# Replacements in a nanobody against a ferric uptake regulation protein

The target is the ferric uptake regulation protein of an unclassified Pseudorhodoferax.

Target sequence: MPATIFPPRAPCTTELTQRALAMLQRSHKRPTLLRVHLLESLMALDTEKGGATVDELYIHLQQRGTPISVPSIYKVLAELVAAQAIDRHSVEQGPTVFVVRRAAHMTHLVCTGCQAVRSLEASALRKRLLAAAAAEGFEVQDMVFTLRGRCSACAAAPCRPGRRPATQAGRPAPR

Starting nanobody (the binder, numbered sequentially along the chain): DVQLVESGGGLVQPGGSLRLSCAASESLSGSSRMAWYRQGPGEQRELVAVIYGGYRTVYADSVKGRFTISRDNAKNMVYLLMSNLRPEDTAVYYCNRPFEDPWGQGTQVTVSS

Predicted complex (target, then binder):
């Protein structure tokens, strides 16, 4: 019996390559240099920052010496979103962020302050929604929730409007 | 159209610091993304850092931990604070929106031993 569940290790380069090849095979895409390197970069950034923008992917690819064009990056990303291998998230007036899909049904937390994306385990909630859709006669093929808000760091940022601490009365109280 | 003027370059010893400035002729929107590039002698222009309208930032590995990009939308300014400079940081530095033309004249940074 395992005594403990350890957190996953950060992927190494060989492990990222094998995962990228597997994702491309499942998506019925040839493993071109750009596709493999882009997926490796996306997976590394997903582990480090919770997702990647096109600029982050561009810098990663630039550093590897991969021949790149921005239209080619967008084309590969669009193919992978369509194949449900990755997800995209946008915040109004913010960059589009791409994340690796780890399960067929996912819940994402998107910070409107820093545009970080995190996955939320919500399998019980998703199960209830699938049951509700089935009761309406609707077959769900894919379900991705996006919850937009502010992460704890952004919610604690200085000069946040609106809330002030209680003033000096002998007994401070929330307002 | 928007004009971008770089300044703050100069000669500095290894380990030194400089702050580059980029002045925009028009208001920078909160959603605009801005970038610093550099081009060393005989090299291709390299994307060094990007800052988005929020505070998400992106850096090339060669400058992570040493360079900080920032912006002041009220002053229409973008900055690059460079610390612990190395001779390989010697380049002309350019400010622009990512992947857009035209380029300004840039500002020369020289790190000499």
């Amino acid at each position: 019996m395992p005594a403990t569940i350890f957190p996953p290790r950060a992927p190494c380069t060989t492990e990222l390559t094998q995962r990228a090849l597997a994702m491309l095979q499942r998506s019925h895409k040839r493993p071109t240099l750009l596709r493999v390197h882009l997926l490796e970069s996306l997976m590394a950034l997903d582990t480090e920052k919770g997702g990647a923008t096109v600029d982050e992917l561009y810098i990663h690819l630039q550093q590897r010496g991969t021949p790149i064009s921005v239209p080619s990056i967008y084309k590969v990303l669009a193919e992978l979103v369509a194949a449900q291998a990755i997800d995209r998230h946008s915040v109004e007036q913010g960059p589009t962020v791409f994340v690796v899909r780890r399960a067929a049904h996912m819940t994402h937390l998107v910070c409107t302050g820093c545009q970080a994306v995190r996955s939320l385990e919500a399998s019980a909630l998703r199960k209830r929604l699938l049951a509700a859709a089935a009761a309406e006669g609707f077959e769900v093929q894919d379900m991705v929730f996006t919850l937009r808000g502010r992460c704890s760091a952004c919610a604690a940022a200085p000069c946040r409007p609106g809330r002030r601490p209680a003033t000096q009365a002998g007994r401070p109280a929330p307002r | 159209d928007v004009q971008l003027v770089e300044s703050g370059g100069g000669l500095v010893q290894p380990g030194g610091s400089l702050r580059l400035s980029c002045a925009a002729s028009e208001s920078l929107s909160g959603s605009s993304r801005m970038a610093w590039y550099r081009q060393g002698p005989g090299e291709q222009r390299e994307l060094v850092a990007v800052i988005y309208g929020g505070y998400r930032t992106v850096y090339a590995d060669s400058v992570k931990g040493r360079f900080t990009i920032s912006r002041d939308n009220a002053k229409n300014m973008v900055y690059l604070l460079m610390s612990n400079l190395r001779p390989e940081d010697t380049a002309v530095y350019y400010c622009n929106r990512p992947f857009e033309d035209p380029w300004g004249q840039g500002t020369q940074v020289t790190v000499s031993s």

All structures and effects on binding are computed predictions, and none has been measured.

## Round 1: Arg33Ser and Tyr55Phe

This pair is inferior by the score to the starting design, which remains the template (the best design so far). In the template, binder Arg33 in CDR1 forms a salt bridge with target Asp55, and binder Tyr55 in CDR2 rests against target Cys114 and Cys154. The variant has no reliable placement, plausibly because serine cannot supply the positive charge.

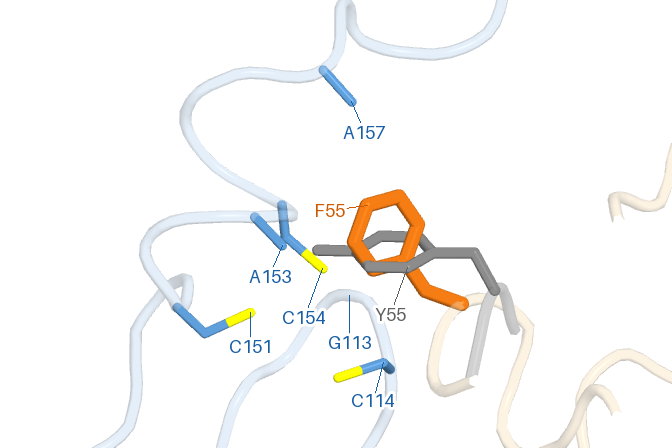
Tyr55Phe near target Cys114 and Cys154, with the old side chain gray, the new one orange and target residues blue. Throughout, dashed lines are the polar contacts of just the one model drawn; the text counts only contacts that most of the models share.

## Round 2: Ser31Gln and Tyr55Gly

These replacements are predicted to be advantageous and enter the template. Binder Ser31 in CDR1 had touched target Gln93, but neither new residue keeps a stable contact. The nanobody shifts, and its framework Asp61 gains a hydrogen bond to target Gln63. Removing the tyrosine ring may permit this repositioning, although neither replacement is tested alone.

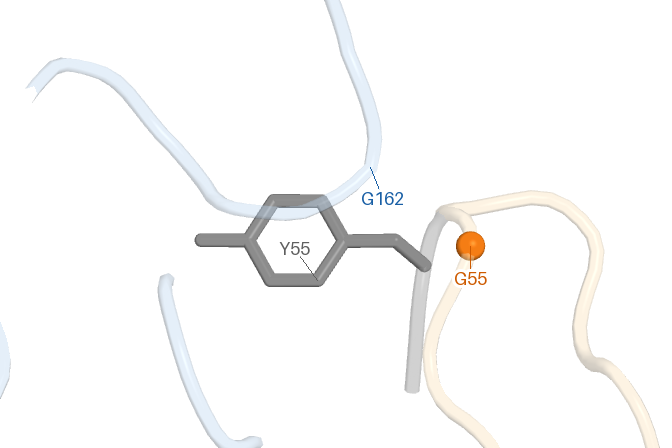
Tyr55Gly with target Gly162, the old binder superposed on the new pose.

## Round 3: Val50Arg and Val58Lys

The combination is predicted to be severely damaging. These CDR2 valines lie against a target helix, Val50 at Asp55 and Val58 at Ile59. No dependable pose is found, suggesting that long, charged side chains fit poorly here despite the nearby acidic residues.

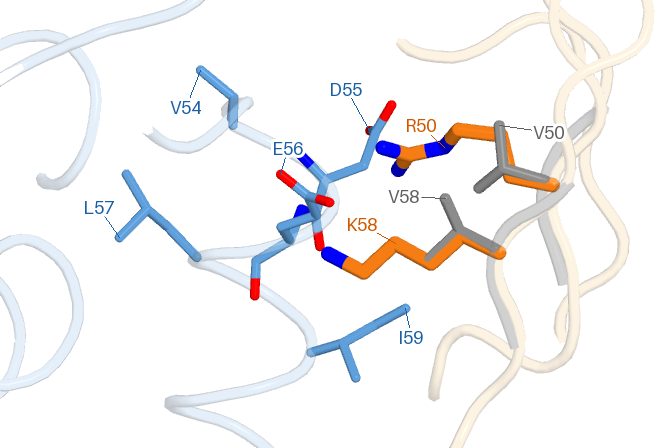
Val50Arg and Val58Lys overlaid on the earlier pose, near target Asp55, Glu56 and Ile59.

## Round 4: Arg56Val and Tyr59Ser

By the score, this variant is far inferior. In CDR2, Arg56 packs against target Gln115, while Tyr59 only grazes target Ile59. Shortening both leaves the binding mode uncertain, and their contributions cannot be separated.

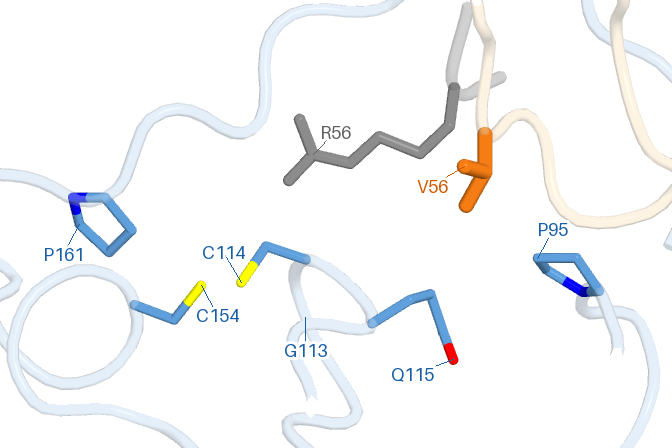
Arg56Val near target Pro95, Cys114 and Gln115.

## Round 5: Arg33Asn, Tyr52Asn and Arg56Tyr

Together these are predicted to be highly damaging. They replace the binder's Arg33 salt bridge to target Asp55, its Arg56 contact with target Gln115, and CDR2 Tyr52, which hydrogen-bonds to target Asp55 and lies against Pro95. Disturbing two polar partners of one aspartate may explain why no convincing complex emerges.

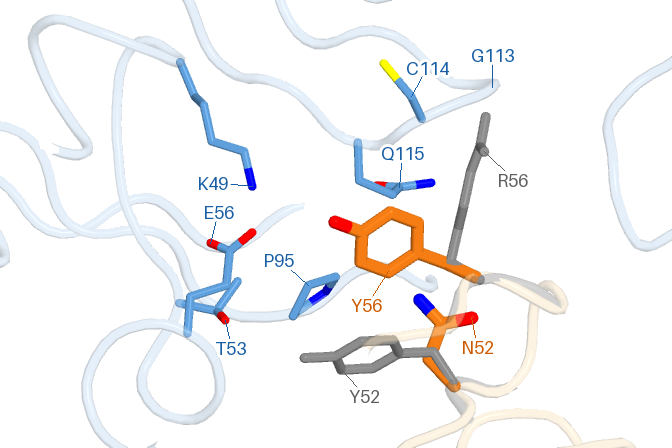
Arg56Tyr and Tyr52Asn overlaid on the earlier pose, near target Thr53, Pro95 and Gln115.

## Round 6: Gly54Leu, Arg56Asn and Phe99Tyr

The triple replacement is markedly inferior by the score. Binder Gly54 in CDR2 has no persistent contact, Arg56 meets target Gln115, and Phe99 in CDR3 meets target Val70. The variant cannot be placed reliably, and the contacts do not single out a cause.

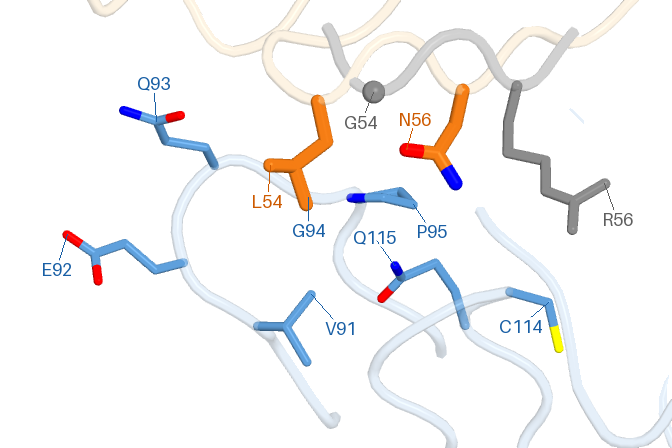
Arg56Asn and Gly54Leu near target Gln93, Gly94, Pro95 and Gln115.

## Round 7: Tyr52Lys, Gly54Pro and Tyr59Val

The predicted effect is strongly damaging. Lysine at binder position 52 could pair with target Asp55 but offers no ring for target Pro95. Proline restricts the backbone at the previously noncontacting position 54, and valine removes the ring that brushes target Ile59. Any of these could underlie the unresolved pose.

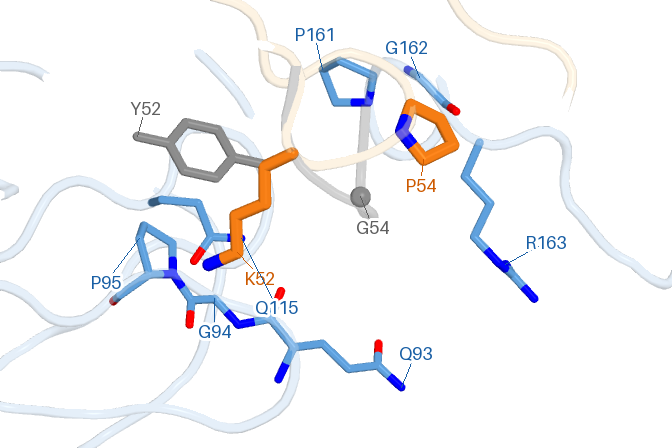
Tyr52Lys and Gly54Pro overlaid on the earlier pose, near target Gln93, Gly94 and Pro95.

## Round 8: Arg33Ile and Tyr59Gly

This design is far inferior to the template by the score. Isoleucine cannot form a salt bridge with target Asp55, a likely reason that no credible pose appears. Glycine also removes the light contact with target Ile59 and may loosen the binder's backbone.

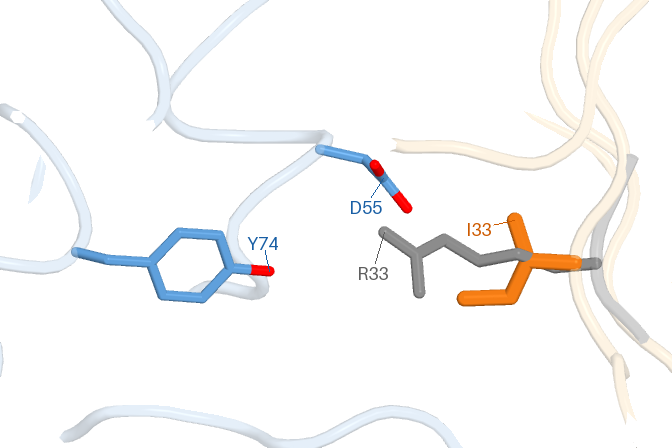
Arg33Ile overlaid on the earlier pose, near target Asp55 and Tyr74.

## Round 9: Val50Thr, Tyr52Arg and Phe99Ser

These changes are predicted to be very damaging. All three put more polar groups where the binder packs against the target: Val50 at Asp55, Tyr52 at Pro95 and Phe99 at Val70. The placement becomes uncertain, perhaps because added positive charge cannot make up for the lost nonpolar surface.

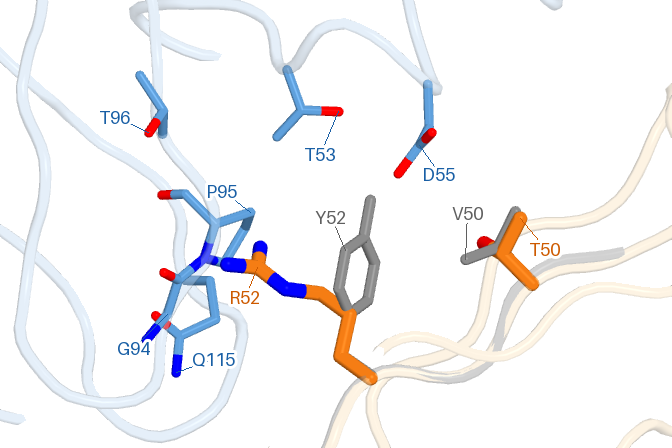
Tyr52Arg and Val50Thr overlaid on the earlier pose, near target Asp55 and Pro95.

## Round 10: Val50Ile and Phe99Tyr

The score marks this pair as inferior. It adds only a carbon beside target Asp55 and a hydroxyl to the ring beside target Val70, yet no trustworthy pose results. Tight spacing is possible, but the contacts do not establish it.

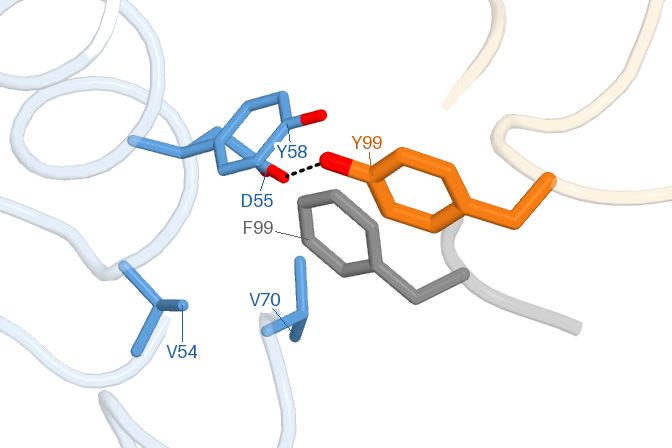
Phe99Tyr near target Asp55, Tyr58 and Val70.

## Round 11: Gly30Ser and Gly54Asn

This pair is superior by the score and becomes part of the template. Neither glycine had a stable contact, and Ser30 in CDR1 still has none. Binder Asn54 packs against the target loop at Gln93 and Gly94 and forms a backbone-to-backbone hydrogen bond with Gln93. Asparagine suits turns and polar surroundings, so it probably contributes, though a role for Ser30 is not excluded.

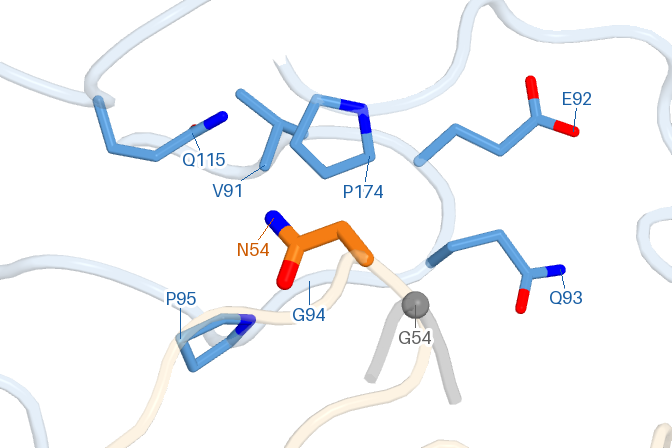
Gly54Asn near target Glu92, Gln93, Gly94 and Pro95.

## Round 12: Arg33Met and Val58Tyr

These replacements are predicted to be severely damaging. Methionine approaches arginine in length but lacks the charge to pair with target Asp55. Tyrosine may crowd target Glu56, against which binder Val58 now sits. The model settles on no clear arrangement.

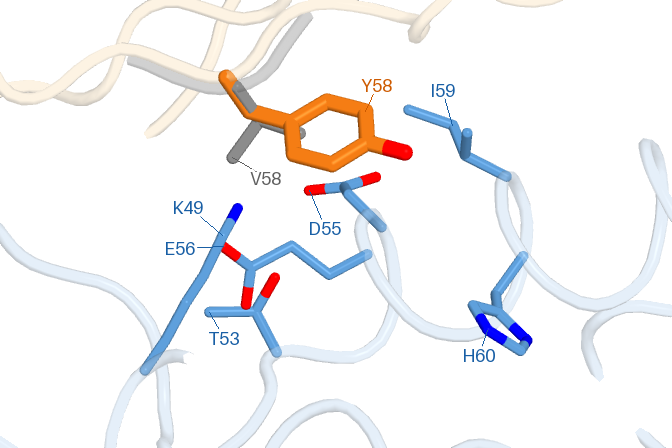
Val58Tyr overlaid on the earlier pose, near target Glu56 and Ile59.

## Round 13: Arg33Tyr and Gly55Trp

The variant is greatly inferior by the score. It again gives up the salt bridge to target Asp55 and puts a large ring at binder position 55, where glycine makes no lasting contact. Either change could account for the poorly defined complex.

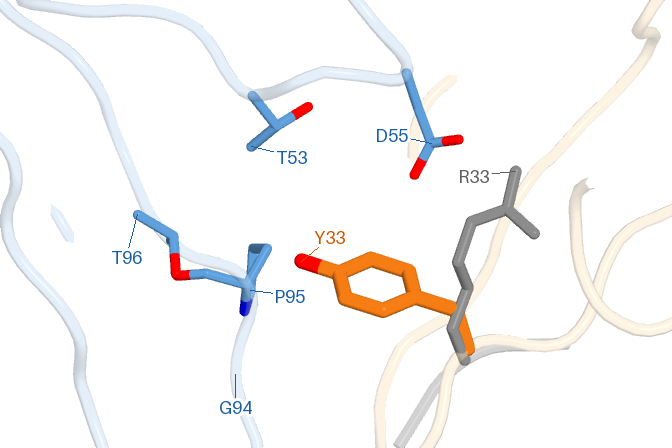
Arg33Tyr overlaid on the earlier pose, near target Thr53, Asp55 and Pro95.

## Round 14: Arg56His, Pro98Gly and Phe99His

The three replacements are predicted to be advantageous and are carried forward. Binder Arg56 had come to form a salt bridge with target Glu56 and touch Pro95. His56 gives up that bridge but packs against target Pro95, Cys114 and Gln115. Binder His99 keeps the contact with target Val70, adds Tyr58 and hydrogen-bonds to Asp55, suggesting that a compact polar ring suits this mixed surface.

CDR3 position 98 has no stable contact before or after. Binder Tyr52 loses a hydrogen bond to target Thr53 and takes over the Gly94 contact from binder Asn54. The gain cannot be assigned to one replacement.

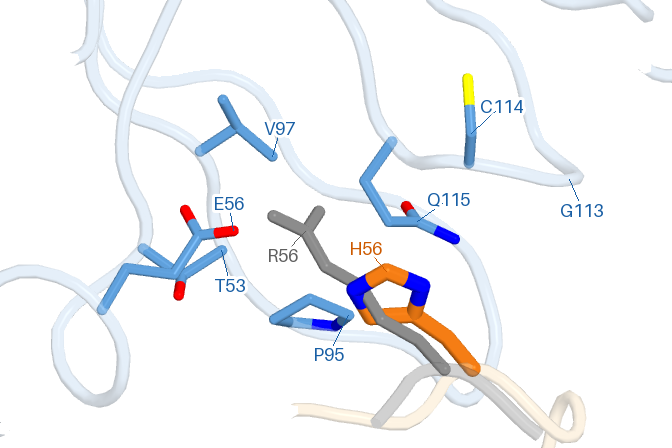
Arg56His near target Glu56, Pro95, Cys114 and Gln115.

## Round 15: Ser32Leu, Val50Ile and Tyr59Asp

By the score, this combination is far inferior. Binder Leu32 in CDR1 loses serine's marginal contact with target Gln93, while Ile50 still meets target Asp55 and Asp59 still grazes target Ile59. Binder Tyr52 and His56 lose their contacts with target Gly94 and Cys114, respectively. These modest changes do not fully explain so large a decline.

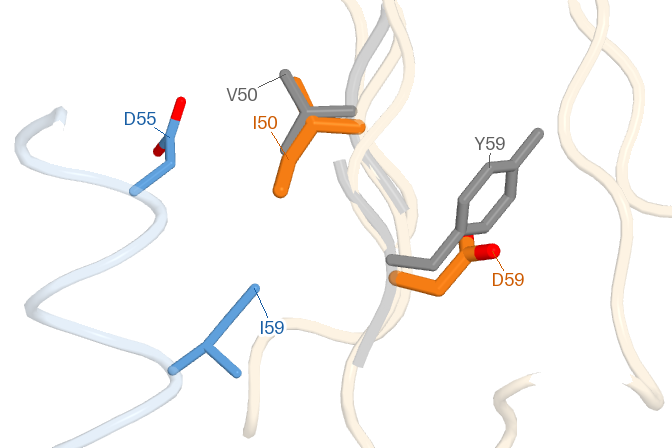
Val50Ile and Tyr59Asp near target Asp55 and Ile59.

## Round 16: Tyr52Phe and Tyr59His

The pair is predicted to be strongly damaging and yields no reliable pose. Phenylalanine keeps a ring for target Gly94 and Pro95 but lacks the hydroxyl to bond with Asp55. That loss is a plausible cause, although histidine also replaces the binder tyrosine that skims target Ile59.

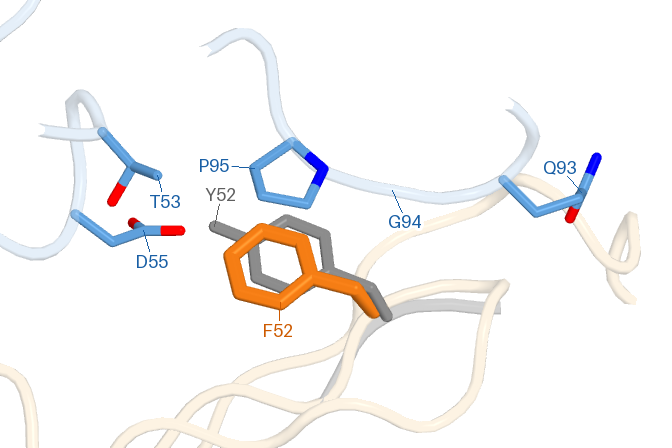
Tyr52Phe overlaid on the earlier pose, near target Asp55, Gly94 and Pro95.

## The resulting design and what the target favors

The best design is the template from round 14, carrying Gly30Ser, Ser31Gln, Gly54Asn, Tyr55Gly, Arg56His, Pro98Gly and Phe99His. It is far superior to the starting nanobody by the score, and its interface is predicted with moderate confidence.

Final sequence: DVQLVESGGGLVQPGGSLRLSCAASESLSSQSRMAWYRQGPGEQRELVAVIYGNGHTVYADSVKGRFTISRDNAKNMVYLLMSNLRPEDTAVYYCNRGHEDPWGQGTQVTVSS

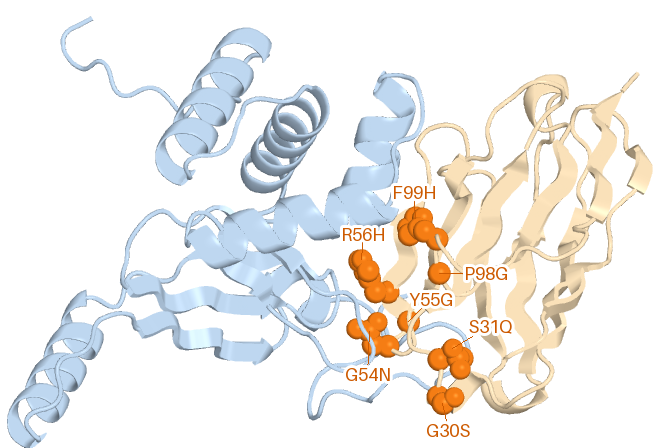
The final complex, with the target pale blue, the binder pale orange and side chains that differ from the start as orange spheres.

The predictions favor surrounding target Asp55 with a positive charge from binder Arg33 and hydrogen bonds from the rings of Tyr52 and His99. Along the same target helix, they favor compact valines at binder positions 50 and 58. Two framework residues, neither varied, also contribute: Leu47 packs against target Asp55, Tyr58 and Ile59, and Asp61 hydrogen-bonds to target Gln63.

At the target loop from Gln93 to Pro95, the favored binder has a turn that pairs backbones through Gly53 and Asn54, followed by a small residue at position 55. Histidines suit binder position 56, near target Cys114 and Gln115, and position 99, near target Tyr58 and Val70.

The predictions argue against replacing binder Arg33 or Tyr52, enlarging Val50 or Val58, or adding positive charge simply because the target surface is acidic. Every variant that replaces binder Tyr59 also fares much worse, despite its slight contact. Because replacements are always made in groups, these preferences for individual positions remain inferences.